# Editing a minibinder against an Xre/MbcA/ParS-like antitoxin protein

The target was an antitoxin Xre/MbcA/ParS-like middle domain-containing protein from Alphaproteobacteria.

Target sequence: MVADLAGKGERPLTDRPVDVSQGAGMGDLLDIGEGRRRLTAYAVSSRIEDWAGPVAGPAEIERTFGTKRSTLHDWQKRGAVIDLLKGERKHVFPLAQFVDGRPAKGMSDVARIIRNPRAAWQWLIQPKPSLGGTPLDQLKAGNIDRVVAAADLDFG

Starting minibinder: MKELTIDEKITYEELEKILRPPGEYYKNALEELSGNRKKFEEFLRNFFEKFYSDFKIIELSIISLKKKEKEVRFIAKLIKK

This is the structural model for those sequences.
Amino acid sequence: MVADLAGKGERPLTDRPVDVSQGAGMGDLLDIGEGRRRLTAYAVSSRIEDWAGPVAGPAEIERTFGTKRSTLHDWQKRGAVIDLLKGERKHVFPLAQFVDGRPAKGMSDVARIIRNPRAAWQWLIQPKPSLGGTPLDQLKAGNIDRVVAAADLDFG
Amino acid sequence: MKELTIDEKITYEELEKILRPPGEYYKNALEELSGNRKKFEEFLRNFFEKFYSDFKIIELSIISLKKKEKEVRFIAKLIKK
């Protein structure tokens, strides 16, 4: 029955991929915990400032740029600004997206393609050889069509 | 630790190695799910609910799911209950 190990043992819980080894005889709850430990090792810093650049809440945006809270809220609803979730409930805004107190043009076009705010901001601030700089700098330079094409290529 | 963020672009093979307990693991489970973003997300959600039950899932998003490359990018944000 050597082929038995290759043929019969290959499918413990294969029709339930999330239920790891409970009752399979090869793993138990302690063994299942290894997956958590390994995946936790991929955890990144929770500090938004470590990767996103300077961020600010609505009150600081208003103090710095004069932008009313209602205007900022309207931009959020239209996808014209990127806001990142800090903790469970707090939304902060990367400052680099603002030009003269207004979001860089084309931000909503990028947000429609890259639907996740964290992924969108990471993409916007990472240099792209094909763009000769960051997508954000290209938006600020007025090259919206180039940025949208690059976003479609990467996420489309 | 109160907050945990995982933002990974990873092959199915490497993700399976991460999820492998000491003992038998489901070969090709992630490849089977690769044709269905919703089922892949459900798999990850069930994993986090079982193995991070002391955390609240604030975000779980499949950013990209590439069947040909056998690769996924996902974001999971968890906060301690």

Nothing here was measured in a lab: all structures and binding effects are computational predictions.

## T5V/P22A

T5, in the binder's first strand, lay against target V44 and shared a backbone hydrogen bond with it. Binder loop residue P22 only grazed target M26 and G27.

Predicted affinity increased, and this mutant became the incumbent, the design to beat. In an adjusted pose, V5 kept the V44 contacts and added target S46, while A22 met target L13. Valine preserves threonine's strand-friendly branching and is less polar, which may have helped, though either edit could explain the gain.

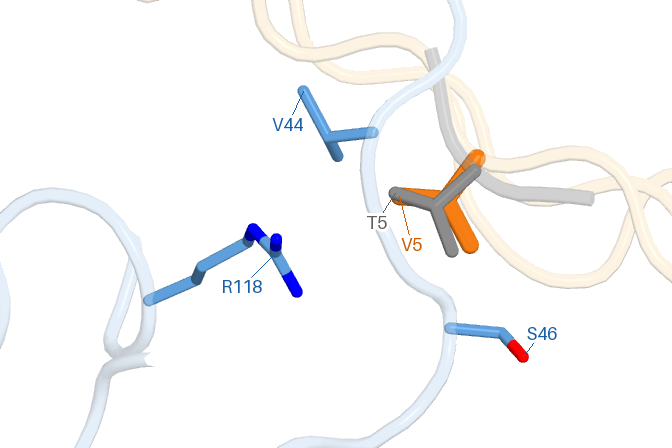
T5V near target V44, S46 and R118, with the old side chain in gray, the new one in orange and target residues in blue. Throughout, dashed lines are the polar contacts of just the one model drawn; the discussion ignores those that don't recur across predictions.

## A22G/Y26N/D54E/I75Q

Binder A22 and second-helix Y26 both touched target L13. Loop residue D54 formed a salt bridge with target R36, and third-strand I75 rested on target R118.

The mutant scored far below the incumbent and could not be placed reliably. D54E kept its charge, but the other edits all removed nonpolar surface, a possible cause.

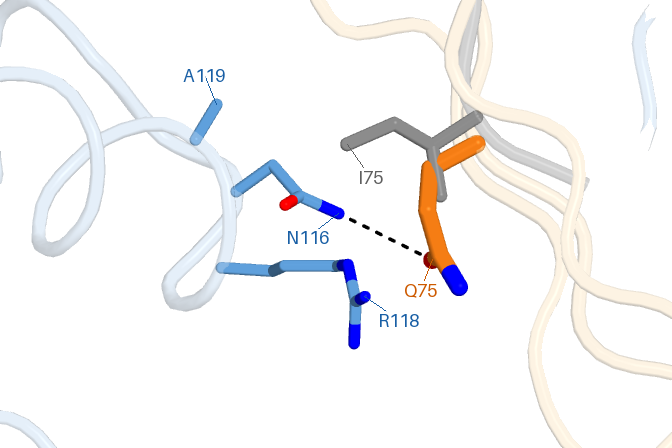
I75Q beside target N116, R118 and A119.

## Y52R

Binder Y52, in the loop after the third helix, leaned on target R36 and L39.

Predicted affinity decreased sharply. R52 found no lasting partner, the binder moved, and its V5 lost its packing with target V44 and S46. Arginine probably suited this spot poorly, bringing a positive charge toward R36 and no ring to cover L39.

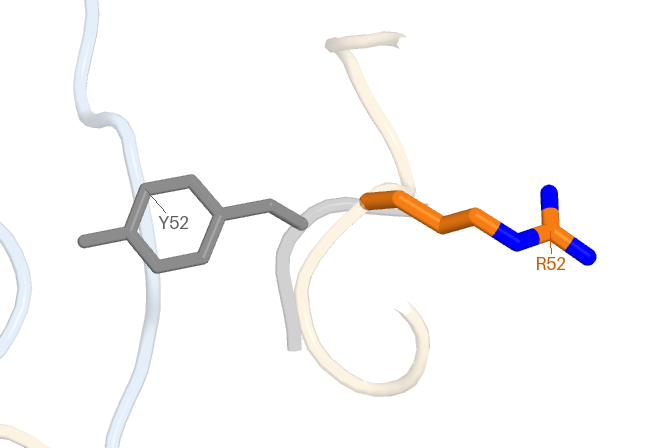
Y52R, with the earlier binder superimposed on the new pose and no target residue near enough to draw.

## V5T/I6L/E24D/F43K

In the binder's first strand, V5 touched target V44 and S46, and I6 touched target L39. Second-helix E24 had no regular partner, while third-helix F43 met target L5.

The set was computed to be highly unfavorable, and its binding mode was uncertain. Threonine at position 5 had been compatible with docking at the start, so suspicion falls more on the other edits, especially the charged lysine replacing a hydrophobic ring.

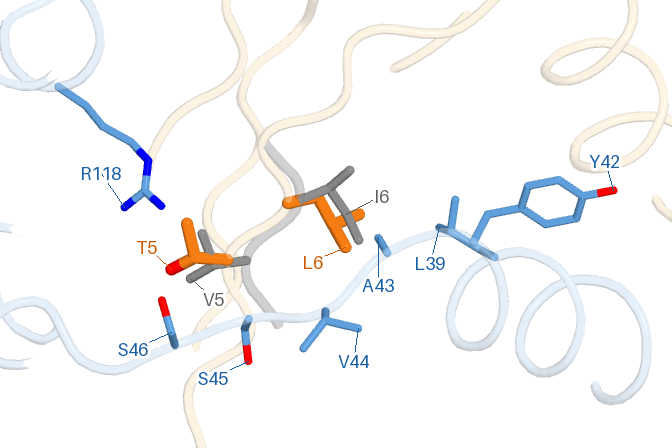
V5T and I6L among target L39, Y42 to S46, and R118.

## I63L/I75W

Binder I63, in the second strand, contacted target N116 and A119. I75 lay against target R118.

The pair was far inferior by the score, with no dependable complex. Both edits removed beta-branched side chains, which favor strands, and tryptophan added considerable bulk. Either change might have spoiled the sheet's fit.

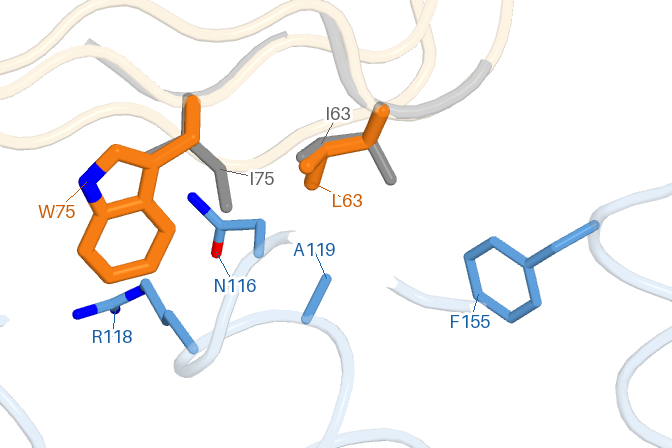
I63L and I75W, superimposed on the earlier pose, with target N116, R118, A119 and F155.

## E8Y/I79T

The binder's first-strand E8 sat against target Y42, and its third-strand I79 against target G87 and E88.

These edits were predicted to be very damaging. Y8 and T79 gained hydrogen bonds to Y42 and E88, respectively, but the binder shifted and its D7 lost a salt bridge to target R118. The new bonds evidently did not offset the costs, perhaps including reduced packing at G87.

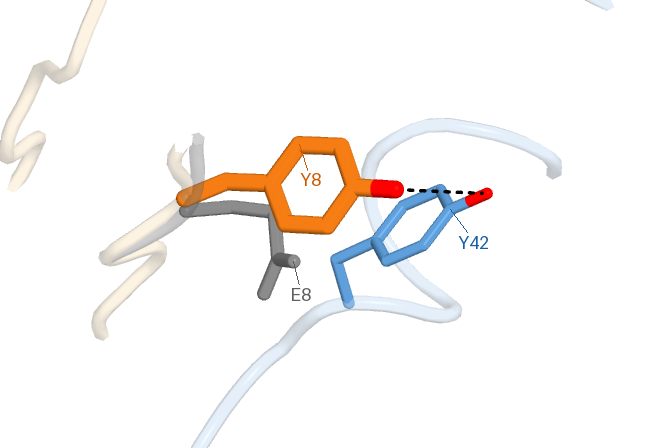
E8Y next to target Y42.

## I18M

I18, in the binder's first helix, nestled against target R38, L39 and Y42.

This single edit brought a large decrease in predicted affinity. M18 kept L39 and Y42 but lost R38, and in the altered pose binder E3 and V5 slipped off target S46. Methionine is also hydrophobic, so the site seems to need isoleucine's compact, branched shape.

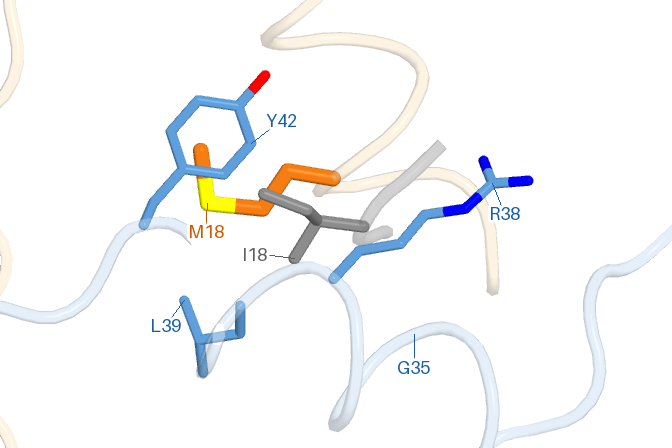
I18M with target G35, R38, L39 and Y42.

## I10L/P21T

Binder I10, in the first strand, touched target Y42, and loop residue P21 touched target D31 and I32.

The mutant scored well below the incumbent. L10 still reached Y42, while T21 moved to target L30 as the pose changed. Losing proline's rigidity may have hurt, although I10L could also have contributed.

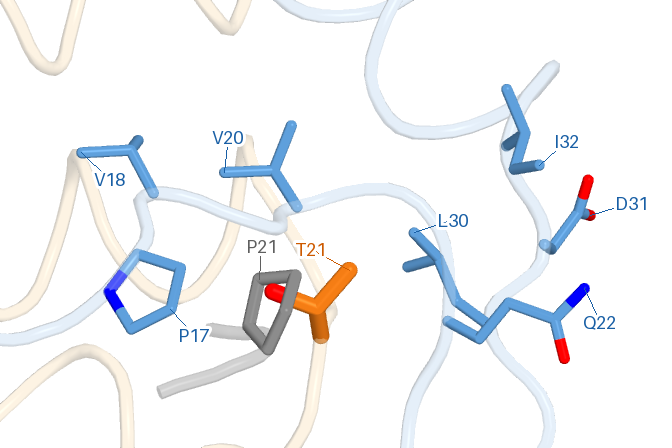
P21T near target V20, L30, D31 and I32.

## I10W/K17E/K50N/I75T

Binder I10 and I75 contacted target Y42 and R118, respectively. First-helix K17 lay against the like-charged target R38, and third-helix K50 met target T14.

The combination was computed to be strongly unfavorable, leaving the docking unresolved. K17E should have relieved a repulsion, but any benefit was hidden, possibly by the replacement of both strand isoleucines.

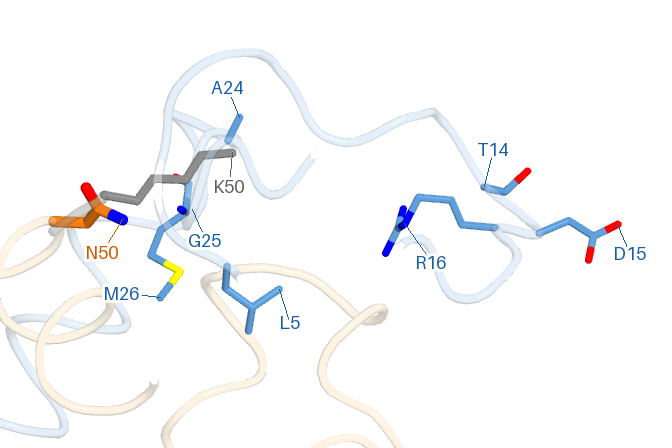
K50N near target L5, T14, D15 and M26.

## M1Y/I18D/K50L/S61Y

Binder M1 and second-strand S61 only brushed target T40 and N116, respectively. K50 touched target T14, and I18 sat among target R38, L39 and Y42.

Predicted affinity decreased steeply, and no trustworthy pose emerged. I18D is a plausible culprit, since it put a charge beside L39, where even methionine had fared badly.

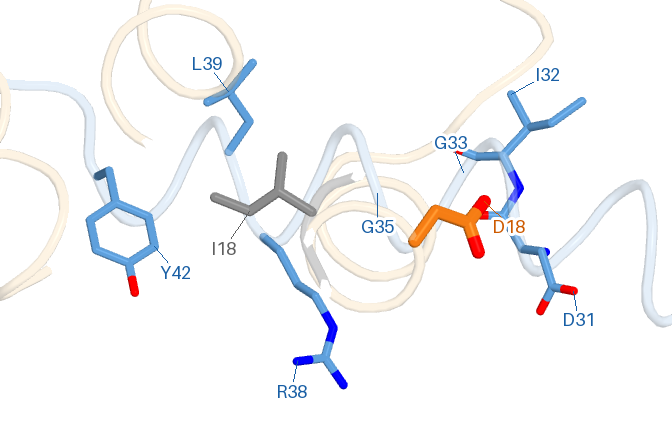
I18D, superimposed on the earlier pose, near target G35, R38, L39 and Y42.

## Y52F

This edit removed the hydroxyl from binder Y52, whose side chain rested on target R36 and L39.

The change was predicted to be advantageous, and the mutant became the incumbent. F52 kept both contacts, and the binder resettled so that its F51 also lay against target G35, R36 and L39. Tyrosine's starting hydrogen bonds to target R36 and T40 had already disappeared, so dropping the hydroxyl may have allowed a closer fit at little cost.

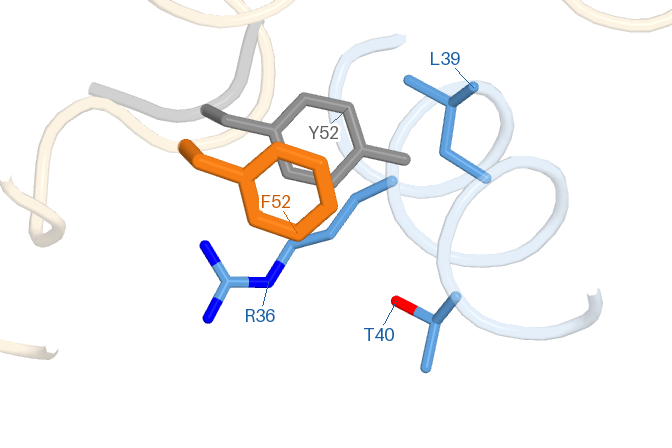
Y52F with target R36, L39 and T40, the earlier binder superimposed on the new pose.

## M1N/V5Y/I18V/P21F

Binder M1 touched target T40, V5 touched V44 and S46, and I18 touched R38, L39 and Y42. Binder P21 now only skimmed target L30 and D31.

By the score, the mutant was greatly inferior, and its placement was unreliable. Large rings at positions 5 and 21 may have crowded the interface, while valine at 18 may have underfilled it.

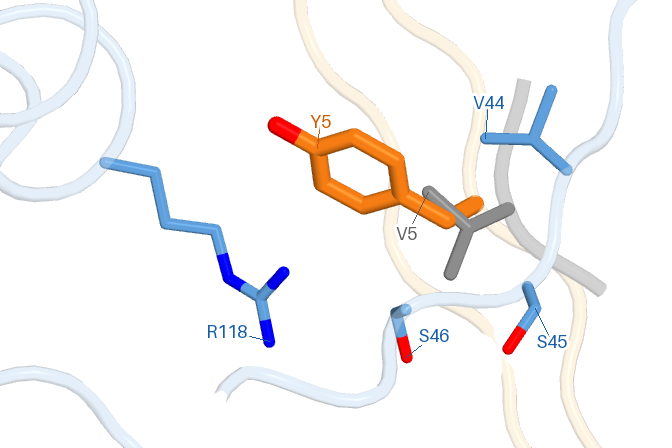
V5Y beside target V44, S45, S46 and R118.

## L4V/F48Y/F51M/F52Y

Binder L4 contacted target A43. F48 and F51 in the third helix, along with F52, clustered around target L39, with F51 also reaching target I32, G35 and R36.

The set was predicted to be severely damaging and gave no convincing complex. It undid the favorable Y52F and added another hydroxyl at position 48, perhaps making the surface facing L39 too polar.

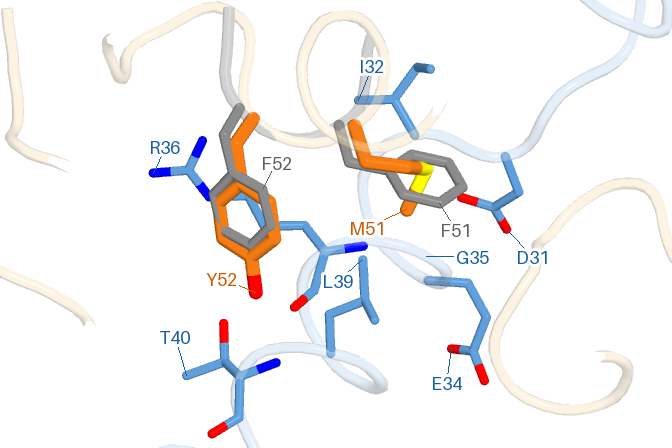
F51M and F52Y, superimposed on the earlier pose, near target I32, G35, R36 and L39.

## F55Y/I58H

In the binder's second strand, F55 had marginal contact with target R36, and I58 lay against target L85 and E88.

The pair scored far below the incumbent, with no well-defined docking. Both edits added polarity, which could have disturbed the interface or the binder's own fold.

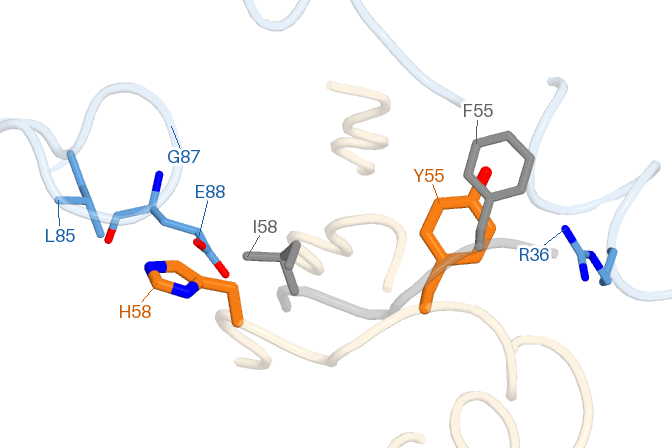
F55Y and I58H with target R36, L85, G87 and E88.

## E8R/E31D/F51V/K77R

Binder E8 touched target Y42, and second-helix E31 had no consistent partner. F51 covered target I32, G35, R36 and L39. Third-strand K77 hydrogen-bonded to the backbone of target L85 and G87.

Predicted affinity increased, making this mutant the incumbent. R8 stayed on Y42, and D31 remained unengaged. The smaller V51 kept I32 and R36, including a backbone hydrogen bond, while binder F47 reached L39 in the shifted pose. R77 retained lysine's hydrogen bonds and leaned on target R118 despite their like charges. Binder D7 lost its salt bridge to R118, so the contacts offer no clear explanation, and no single edit can be credited.

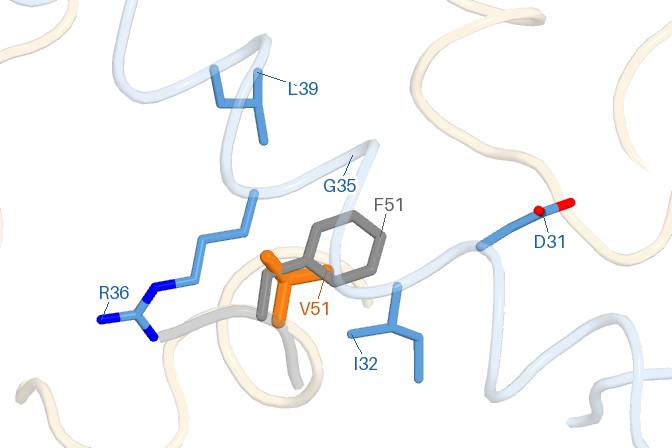
F51V among target D31, I32, G35, R36 and L39.

## R8L/E32L/F52L/R77L

Binder R8 touched target Y42, F52 touched target R36 and L39, and second-helix E32 made no stable contact. R77 rested on target R118 and bonded to the backbone of target L85 and G87.

The leucines were computed to be very unfavorable. The pose changed, though L8 and L52 kept their partners and L32 still had none. L77 stayed on R118 but could not donate side-chain hydrogen bonds. That loss, or the missing ring at 52, may explain the drop.

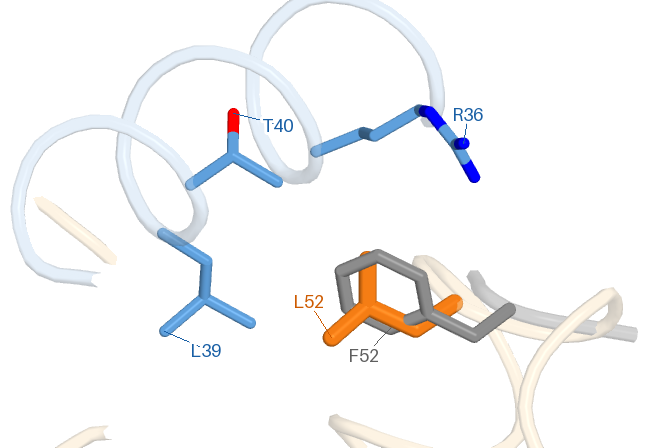
F52L beside target R36, L39 and T40.

## V5I/P21R

Binder V5 lay along target V44 and S46, and P21 touched target D31.

The mutant was inferior by the score, and the incumbent stayed. I5 preserved valine's contacts in a shifted pose, whereas R21 formed no persistent contact, even with the acidic D31. Losing proline again seems a likely cost, though it was never tested alone.

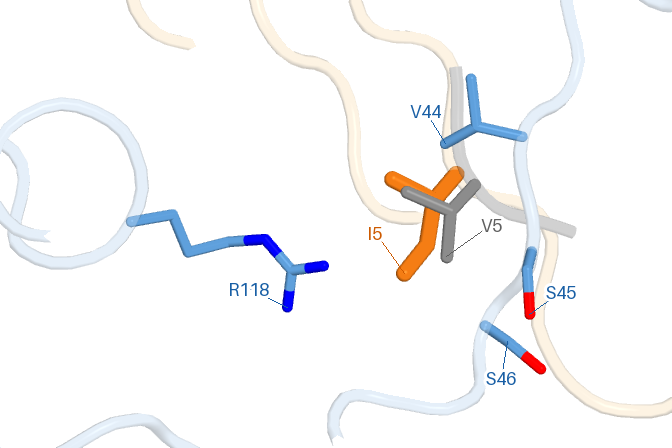
V5I with target V44, S45, S46 and R118.

## The final design

The best design carried T5V/E8R/P22A/E31D/F51V/Y52F/K77R. It scored far above the start, and its interface was predicted with confidence.

Final sequence: MKELVIDRKITYEELEKILRPAGEYYKNALDELSGNRKKFEEFLRNFFEKVFSDFKIIELSIISLKKKEKEVRFIARLIKK

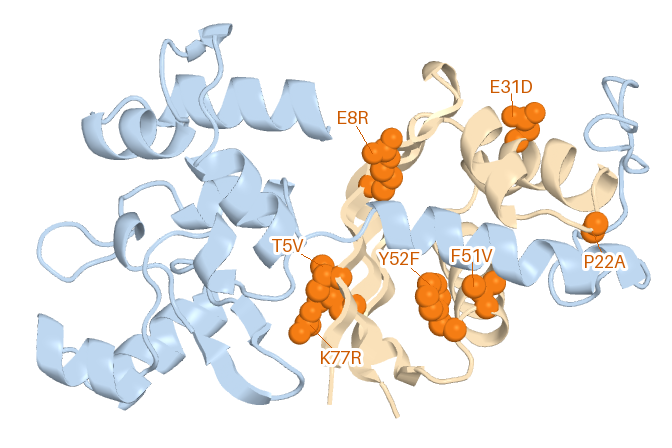
The final complex, with the target in pale blue, the binder in pale orange and side chains changed from the start as orange spheres.

## What this target wants

The predictions favor hydrophobic cover for the target helix bearing R36, L39 and Y42, supplied by binder I6, I10, I18, F47, F48 and F52. The clearest evidence comes from single edits: isoleucine beat methionine at 18, and at 52 phenylalanine beat tyrosine, which beat arginine. Position 51 could be as small as valine.

The favored designs also paired a small, branched residue at binder position 5 with the backbone of target V44. They kept I63 and I75 against target N116, R118 and A119, and a long, basic hydrogen-bond donor at 77 for the backbone of target L85 and G87. Binder D54 and K56 formed salt bridges with target R36 and E88.

The predictions argue against adding polarity near target L39 and, less firmly because those edits came in groups, against replacing binder P21 or the contacting strand isoleucines.